Side-chain replacements in a nanobody against an XRE family regulator

The surface covered by the nanobody was a mostly helical face of an XRE family transcriptional regulator, where exposed leucines and isoleucines lay among arginines and glutamates. All structures and effects on binding described here came from computation, and none was tested by experiment.

Target sequence: MDSASELRERVKTMRRSAMAAALRNINLHVFKSKASAKQLSEYVADRLEVEPIEVRLWLIGEGVPESHVAGLLAVLNENSVWARHQLLPSERLAKAYEEDLYA

Starting nanobody: QVQLVESGGGSVQAGGSLRLSCAASGVTDSFVIMGWFRQAPGKQREFVAAISESGSYTYYADSVKGRFTITRDNAKNTMYLQMDSLKPEDTAVYYCNAIDDDYDISGDQYWGQGTQVTVSS

Folding the sequences together gives this model.
């Protein structure tokens, strides 16, 4: 796998991690960290008008799809301050993060 | 105790096909998602495909879409990954996993031990 391919896989990993962090943030602010994964997926799915299973698939796949980023940001920003790049980091951001780790 | 056992790995030339199986045993009636991940040596684990319990929802990584097909046989408690048009880049250890209904977002999942797939050019 060449350097460009490795960077693309790192971006997907960052997106997956960001989806998990988003759900933990919602759990903290809406449910006082007491909701189950099932309850969180149902809450988000209802707000985004998707099925709960799709939200759970985002957690194991490649994070939130671009088509649902705005909806998820709206949910997060009811109680927090989130920007698009925190859910969908670019290859440029992923590369900058890696360089800082080894600086 | 839940056990996931992969089989069907092996060596094949590029352009060939393989079918992986993941047999689940133990208390498995709460699984809501089963899926496949893969990892090449020195690389990060990569998502490949997932399927819901009913089989109604499937999801594929872009790198395998159109070439791989995930299916489920709930009567046999077995999930399959049909891999067609294989490329050397598909060489990895393939792991099945399962997520039960009580899965928390900290990442508690069930994992198999893996099966090696090697695609030579």
């Amino acid at each position: 796998m060449d350097s460009a391919s490795e960077l693309r896989e790192r971006v997907k990993t960052m997106r997956r991690s960001a989806m998990a962090a988003a759900l933990r943030n919602i759990n903290l602010h809406v449910f006082k960290s007491k909701a189950s994964a099932k309850q969180l997926s149902e809450y988000v799915a209802d707000r985004l008008e998707v099925e709960p299973i799709e939200v759970r698939l985002w957690l194991i796949g490649e994070g939130v799809p671009e088509s649902h980023v705005a909806g998820l940001l709206a949910v997060l920003n009811e109680n927090s301050v989130w920007a698009r790049h925190q859910l969908l980091p670019s290859e440029r951001l992923a590369k900058a993060y890696e360089e800082d780790l080894y600086a | 105790q839940v056990q996931l056992v992969e089989s069907g790995g092996g060596s094949v030339q590029a352009g060939g096909s393989l079918r992986l199986s993941c047999a689940a045993s133990g208390v498995t009636d709460s699984f809501v998602i089963m899926g496949w991940f893969r990892q090449a040596p020195g690389k990060q684990r990569e998502f490949v495909a997932a399927i819901s319990e009913s089989g109604s929802y499937t999801y594929y990584a872009d790198s395998v879409k159109g070439r791989f097909t995930i299916t489920r046989d709930n009567a046999k408690n077995t999930m399959y990954l049909q891999m067609d048009s294989l490329k050397p880049e598909d060489t990895a250890v393939y792991y099945c996993n399962a997520i039960d209904d009580d899965y928390d977002i900290s990442g508690d999942q069930y994992w198999g031990q893996g099966t090696q797939v090697t695609v030579s050019s």

Numbering runs sequentially along each chain, with no antibody scheme applied. At each step a script made replacements in the parent sequence, meaning the best nanobody up to that point.

Step 1 changed Val32 to Ile in CDR1, Ser52 to Gly in CDR2 and Tyr103 to Trp in CDR3. The old residues had only grazed the target: Val32 at Ile53 and Arg56, Ser52 at Ile53, and Tyr103 at Ala37 and Arg56. Predicted affinity rose sharply, and this became the parent sequence. Ile32 now rested against target Ala37, Lys38 and Arg56, and Trp103 against Ala20, Ala37 and Leu59, while Gly52 stayed marginal. The framework gained contacts with target Glu6 and Arg16, although binder Asp101 lost its salt bridge to Arg56. Larger nonpolar side chains probably filled the interface better, but the credit could not be divided.

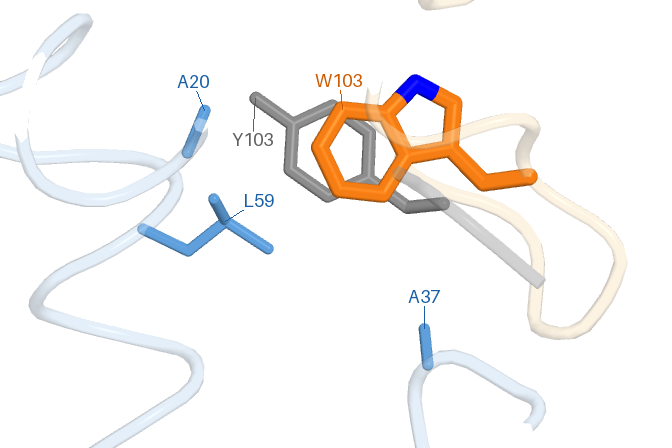
Tyr103 to Trp by target Ala20, Ala37 and Leu59, with the old binder laid onto the new pose, the old side chain gray, the new one orange and target residues blue. Dashes in these pictures mark polar contacts in a single prediction; the text counts only contacts that most of the models share.

Step 2 changed CDR2 Tyr59 to Leu, removing a side chain that lay against target Leu57 and hydrogen-bonded to Glu62. The modelled interaction got weaker, and the parent sequence stood. Leucine kept the Leu57 contact without the hydrogen bond, and its short, branched shape may have been a poor substitute for the ring.

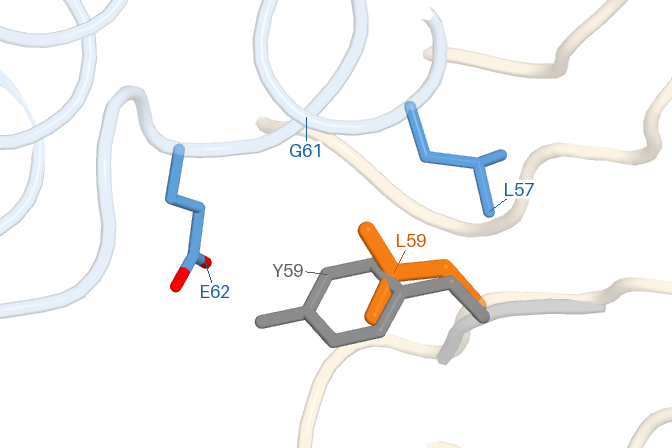
Tyr59 to Leu near target Leu57, Gly61 and Glu62.

In step 3, Ile33 to Tyr altered a CDR1 residue nestled against target Arg56, Leu57 and Ile60. The variant was predicted to bind far worse and was dropped. It could not be placed reliably on the target, perhaps because the ring overfilled a space suited to isoleucine.

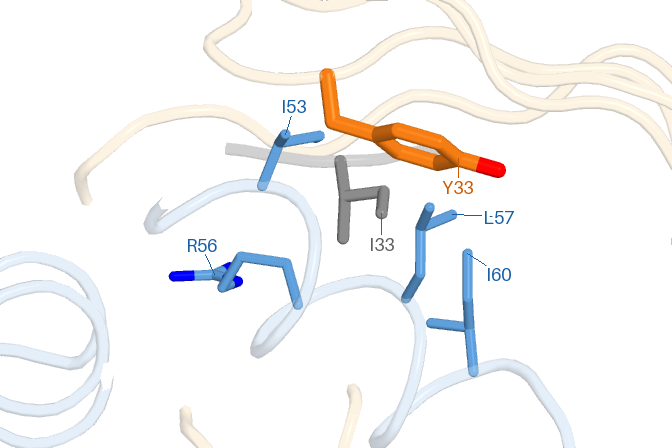
Ile33 to Tyr beside target Ile53, Arg56, Leu57 and Ile60.

Step 4 took Gly52, which just brushed target Ile53, to Phe. This was predicted to destabilize the complex greatly and was not kept. No dependable binding arrangement emerged, suggesting that there was little room for a side chain here.

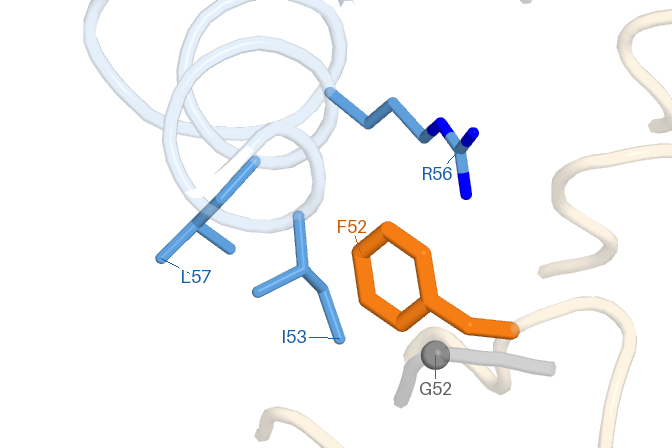
Gly52 to Phe near target Ile53, Arg56 and Leu57.

Step 5 changed Ile99 to Val in CDR3, where the isoleucine met target Leu59 and Ile60. Predicted affinity fell steeply, so Ile99 stayed. The modelled complex became uncertain. Valine is only one carbon smaller, so full reach into this hydrophobic patch seemed to matter.

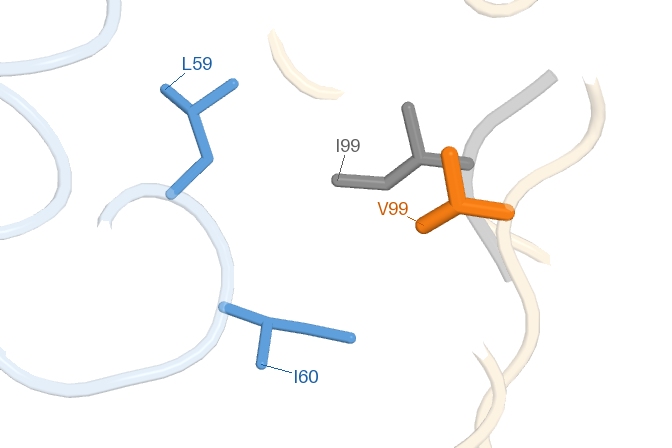
Ile99 to Val beside target Leu59 and Ile60.

Step 6 combined Met34 to Ile, Gly52 to Trp and Ser106 to Trp. Met34 in CDR1 had skimmed target Ile60 and Gly52 had skimmed Ile53, while Ser106 in CDR3 had no lasting partner. The set was predicted to weaken binding severely and was discarded. Its placement was unresolved. Bulk at position 52 was again a suspect, though not the only one.

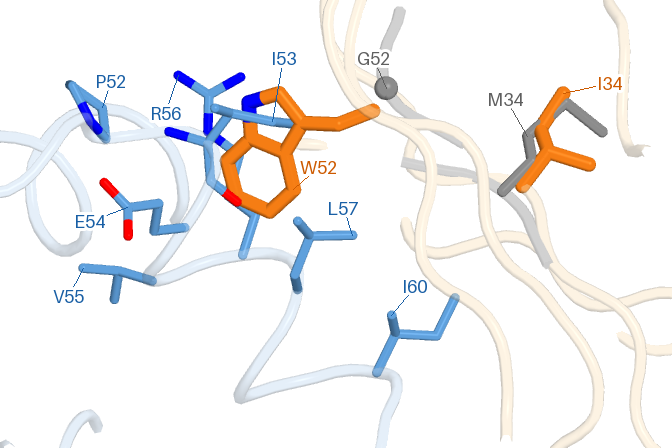
Gly52 to Trp and Met34 to Ile near target Ile53, Arg56, Leu57 and Ile60, with the variant laid onto the earlier design's pose.

Step 7 made three CDR2 replacements: Gly52 to Tyr, Tyr57 to Ile and Tyr59 to Leu. Gly52 had lain lightly and Tyr57 more fully against target Ile53, and Tyr59 had engaged Leu57 and Glu62. The modelled interaction got much weaker, and none was retained. With no trustworthy structure, the effect of binder Ile57 could not be separated from those of another ring at 52 and the already unfavorable leucine at 59.

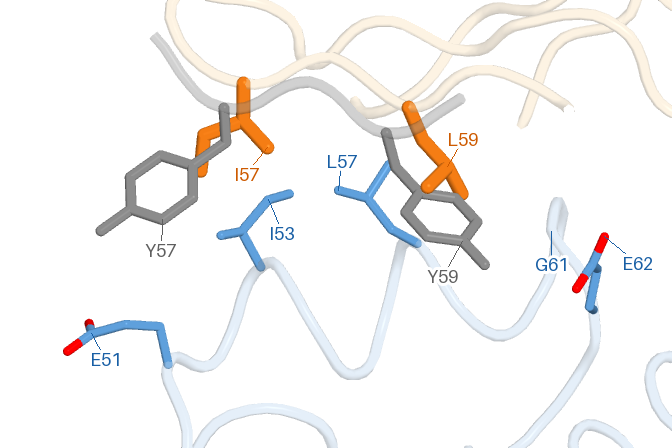
Tyr59 to Leu and Tyr57 to Ile near target Glu51, Ile53, Leu57 and Glu62.

Step 8 joined Tyr59 to Phe with Asn97 to Tyr and Asp101 to Asn in CDR3. Tyr59 had its hydrogen bond to target Glu62, Asn97 was at the fringe of Ile60, and Asp101 hydrogen-bonded to Ser36 and the backbone of Ala37 and Lys38. A large fall in predicted affinity ruled the variant out. It had no well-defined position on the target. Neutralizing Asp101 may have loosened its hydrogen bonds, but that replacement was not isolated.

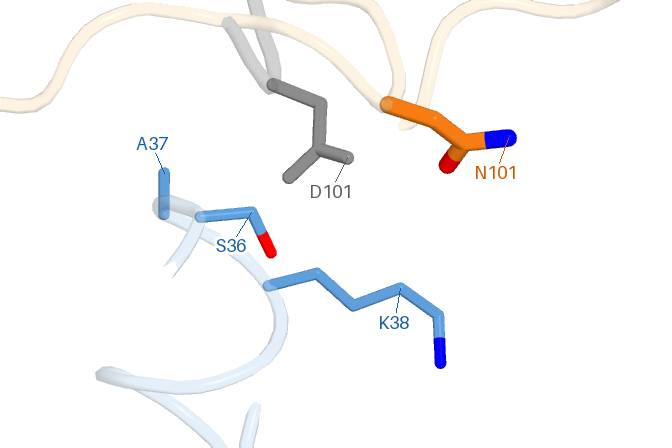
Asp101 to Asn beside target Ser36, Ala37 and Lys38.

In step 9 the replacements were Ile33 to Tyr, Ile99 to Tyr and Ile105 to Val. Ile33 and Ile99 had together covered target Arg56, Leu57, Leu59 and Ile60, whereas CDR3 Ile105 by now had no stable contact. This design was predicted to bind much worse and was set aside. Its binding mode was unclear, and Tyr33 alone could have accounted for that.

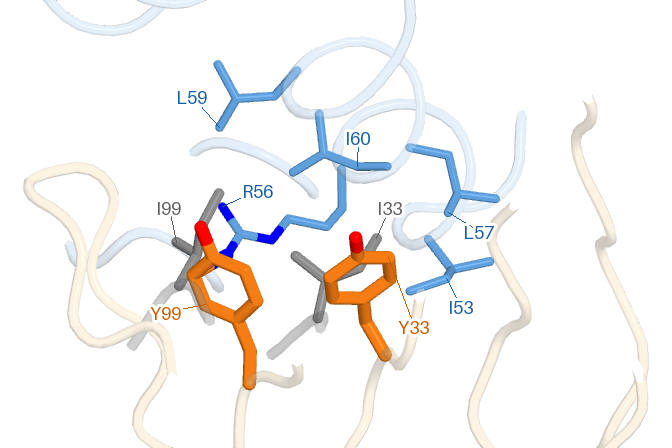
Ile33 to Tyr and Ile99 to Tyr by target Arg56, Leu57, Leu59 and Ile60.

Step 10 paired Ala50 to Phe with Ser106 to Pro. Ala50 in CDR2 had made glancing contact with target Leu57 and Ile60, and Ser106 had none that persisted. The pair was predicted to destabilize the complex strongly, leaving the parent sequence unchanged. No convincing complex was obtained. The ring may have crowded the interface, or proline may have distorted CDR3.

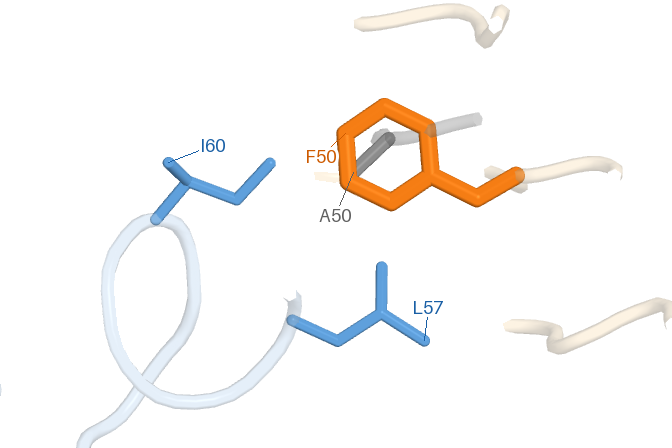
Ala50 to Phe near target Leu57 and Ile60.

Step 11 changed Tyr57 to Arg and Gln109 to Asn. Tyr57 had leaned on target Ile53, while Gln109 in CDR3 had no regular partner. The modelled interaction got stronger, and both entered the parent sequence. Arg57 preserved the Ile53 contact and added a salt bridge to target Glu54. Arginine's aliphatic stem and charged tip suit such a mixed surface, making it the likelier contributor, since Asn109 also lacked a partner.

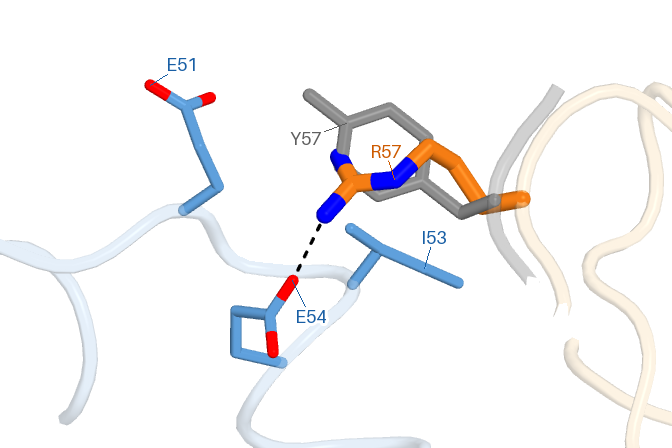
Tyr57 to Arg beside target Glu51, Ile53 and Glu54.

Step 12 tried Arg57 to Leu with Trp103 to Phe. Arg57 had engaged target Ile53 and Glu54, and Trp103 now spanned Ala20, Leu23, Arg24, Ala37 and Leu59. Predicted affinity dropped heavily, and the variant was rejected. Its contacts could not be established, but leucine cannot form a salt bridge and phenylalanine covers less surface, so either could have contributed.

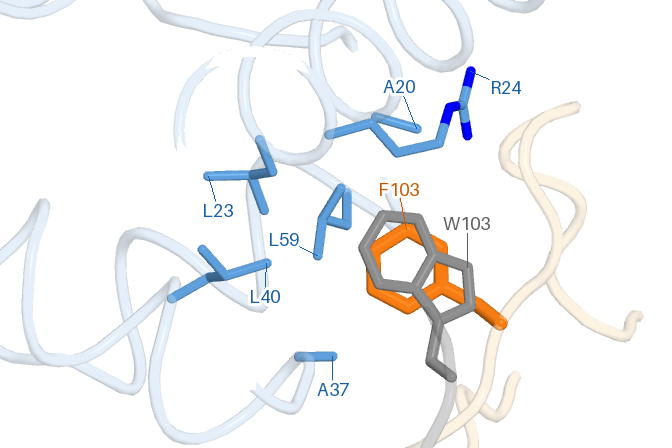
Trp103 to Phe among target Ala20, Leu23, Arg24, Ala37, Leu40 and Leu59.

Step 13 changed Asp104 to Asn in CDR3, where the aspartate formed a salt bridge with target Arg24 and a hydrogen bond with Asn27. Predicted affinity was essentially unchanged, and the parent sequence kept Asp104. The asparagine only brushed target Arg24, Asn27, Ser33 and Ala35. The lost bonds apparently offered little net benefit, as is common when polar groups can bind water instead.

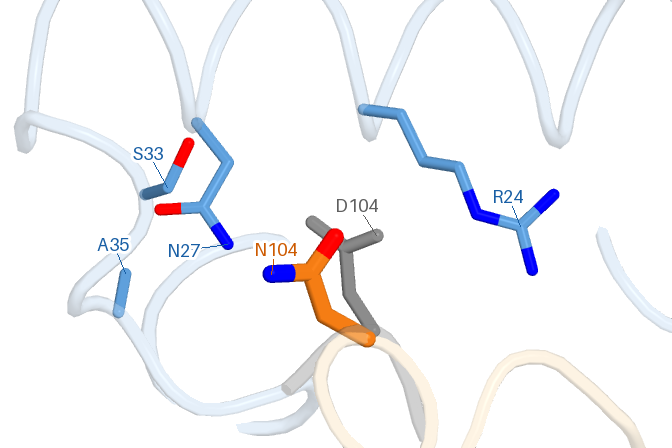
Asp104 to Asn near target Arg24, Asn27, Ser33 and Ala35.

Step 14 combined Ile33 to Met with Asp104 to Gln, affecting contacts with target Arg56, Leu57 and Ile60, and with Arg24 and Asn27, respectively. The result was predicted to bind far worse and was not adopted. Met33 kept the old partners and added Ile53, while Gln104 merely grazed Asn27. New salt bridges formed to target Lys38 and Glu51, but binder Phe47 left Ile60 and Tyr59 lost its bond to Glu62. Since the bonds at 104 had seemed dispensable, a shifted fit around Met33 was a plausible cause.

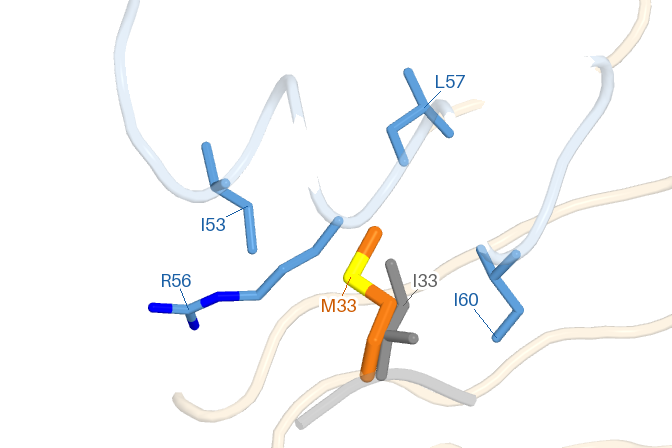
Ile33 to Met beside target Ile53, Arg56, Leu57 and Ile60.

Step 15 brought together Tyr59 to Phe, Asn97 to Asp and Ile105 to Tyr. Tyr59 had engaged target Leu57 and Glu62, Asn97 had skimmed Ile60, and Ile105 had skimmed Ser33, Lys34 and Ala35. They were predicted to weaken binding and were not carried forward. Phe59 moved onto target Gly61 and Glu62, and Asp97 stayed marginal. Tyr105 settled on target Arg24 while Trp103 lost Leu23 and Arg24, so the rings may have competed. Binder Phe37 also lost Ile60.

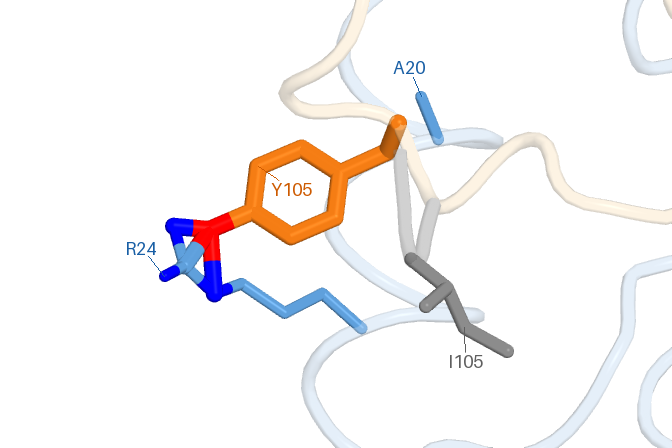
Ile105 to Tyr near target Ala20 and Arg24, with the old binder laid onto the new pose.

Step 16 changed Ile33 to Leu, Arg57 to Phe and Asp104 to Glu. Ile33 had met target Arg56, Leu57 and Ile60, Arg57 had met Ile53 and Glu54, and Asp104 had met Arg24 and Asn27. The modelled interaction got far weaker, and the parent sequence remained. Leu33 kept the same partners, Phe57 lay on target Ile53 and Leu57 without a salt bridge, and Glu104 held Arg24 but not Asn27. Binder Ile99 also slipped off target Leu59, so both lost charge pairing and poorer packing may have counted.

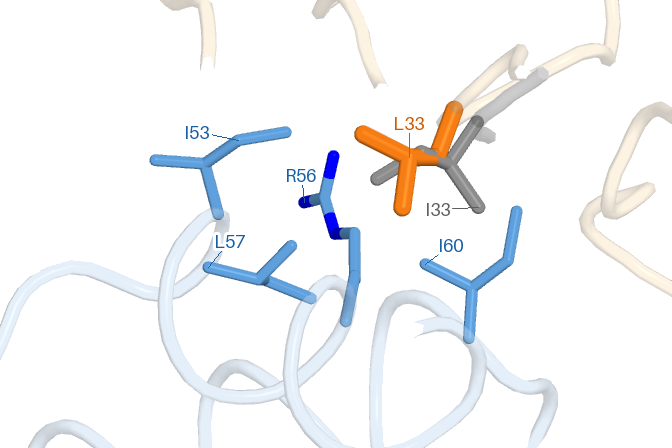
Ile33 to Leu by target Ile53, Arg56, Leu57 and Ile60.

Step 17 comprised Ile32 to Phe, Asn97 to Asp and Asp101 to Asn. Ile32 had rested on target Ala37, Lys38 and Arg56, Asn97 had grazed Ile60, and Asp101 had hydrogen-bonded to Ser36, Ala37 and Lys38. Predicted affinity fell a long way, and the set was abandoned. The modelling settled on no clear arrangement. Ile32 and Asp101 shared a target segment, which added bulk or lost charge could have disturbed.

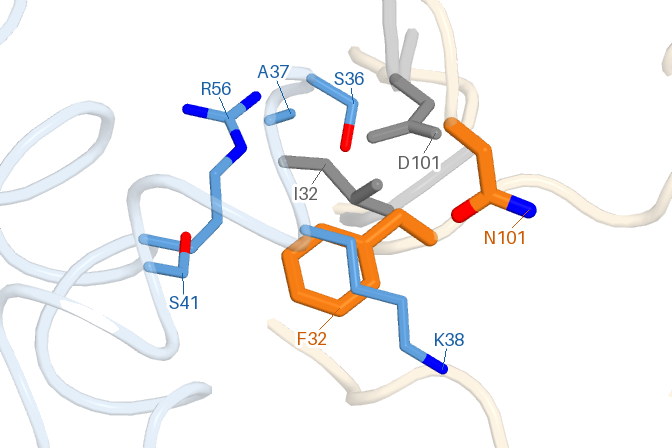
Asp101 to Asn and Ile32 to Phe near target Ser36, Ala37, Lys38 and Arg56.

Step 18 changed Tyr59 to Met, again removing the side chain that touched target Leu57 and hydrogen-bonded to Glu62. This was predicted to strengthen binding and was kept. Met59 held target Leu57, which binder Arg57 now reached too. The hydrogen bond was evidently dispensable in this setting. Flexible methionine may have fitted better than leucine, though leucine was tried before Arg57 was present, and the contacts alone did not explain the difference.

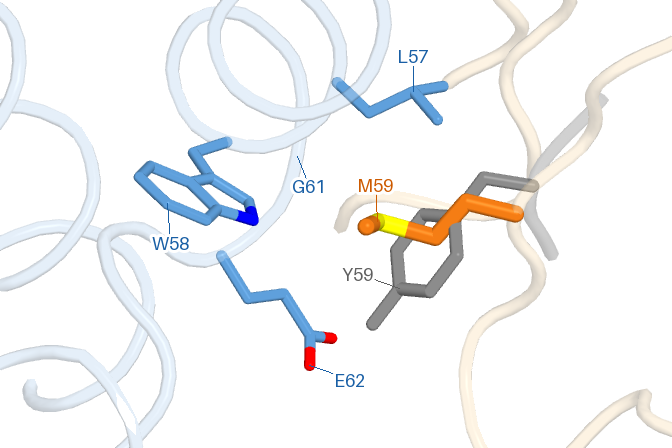
Tyr59 to Met near target Leu57, Trp58, Gly61 and Glu62.

The best design overall came from step 18 and carried Ile32, Gly52, Arg57, Met59, Trp103 and Asn109. It was predicted to bind far better than the starting nanobody, with a confidently modelled interface.

Final nanobody: QVQLVESGGGSVQAGGSLRLSCAASGVTDSFIIMGWFRQAPGKQREFVAAIGESGSRTMYADSVKGRFTITRDNAKNTMYLQMDSLKPEDTAVYYCNAIDDDWDISGDNYWGQGTQVTVSS

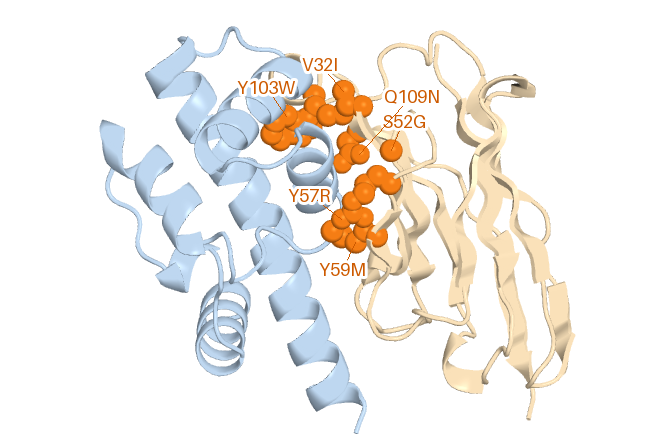
The whole final complex, with the target pale blue, the binder pale orange and side chains that differ from the start as orange spheres.

The predictions favored close nonpolar packing over target Arg56, Leu57, Leu59 and Ile60, supplied by binder Ile33 and Ile99 with framework Phe37 and Phe47. Around this core they favored Ile32 against target Ala37 and Lys38, a broad tryptophan at 103 reaching Ala20 and Leu23, and Asp101 bonding to the Ser36 to Lys38 segment, although none of these was tested alone. In CDR2 they favored arginine at 57, serving both target Ile53 and Glu54, and methionine at 59 against Leu57. The charge at 104 appeared optional. They disfavored aromatic rings at 33 and 52, valine at 99 and leucine at 59, and every variant that gave up Ile33, Arg57 or Asp101 was predicted to bind much worse.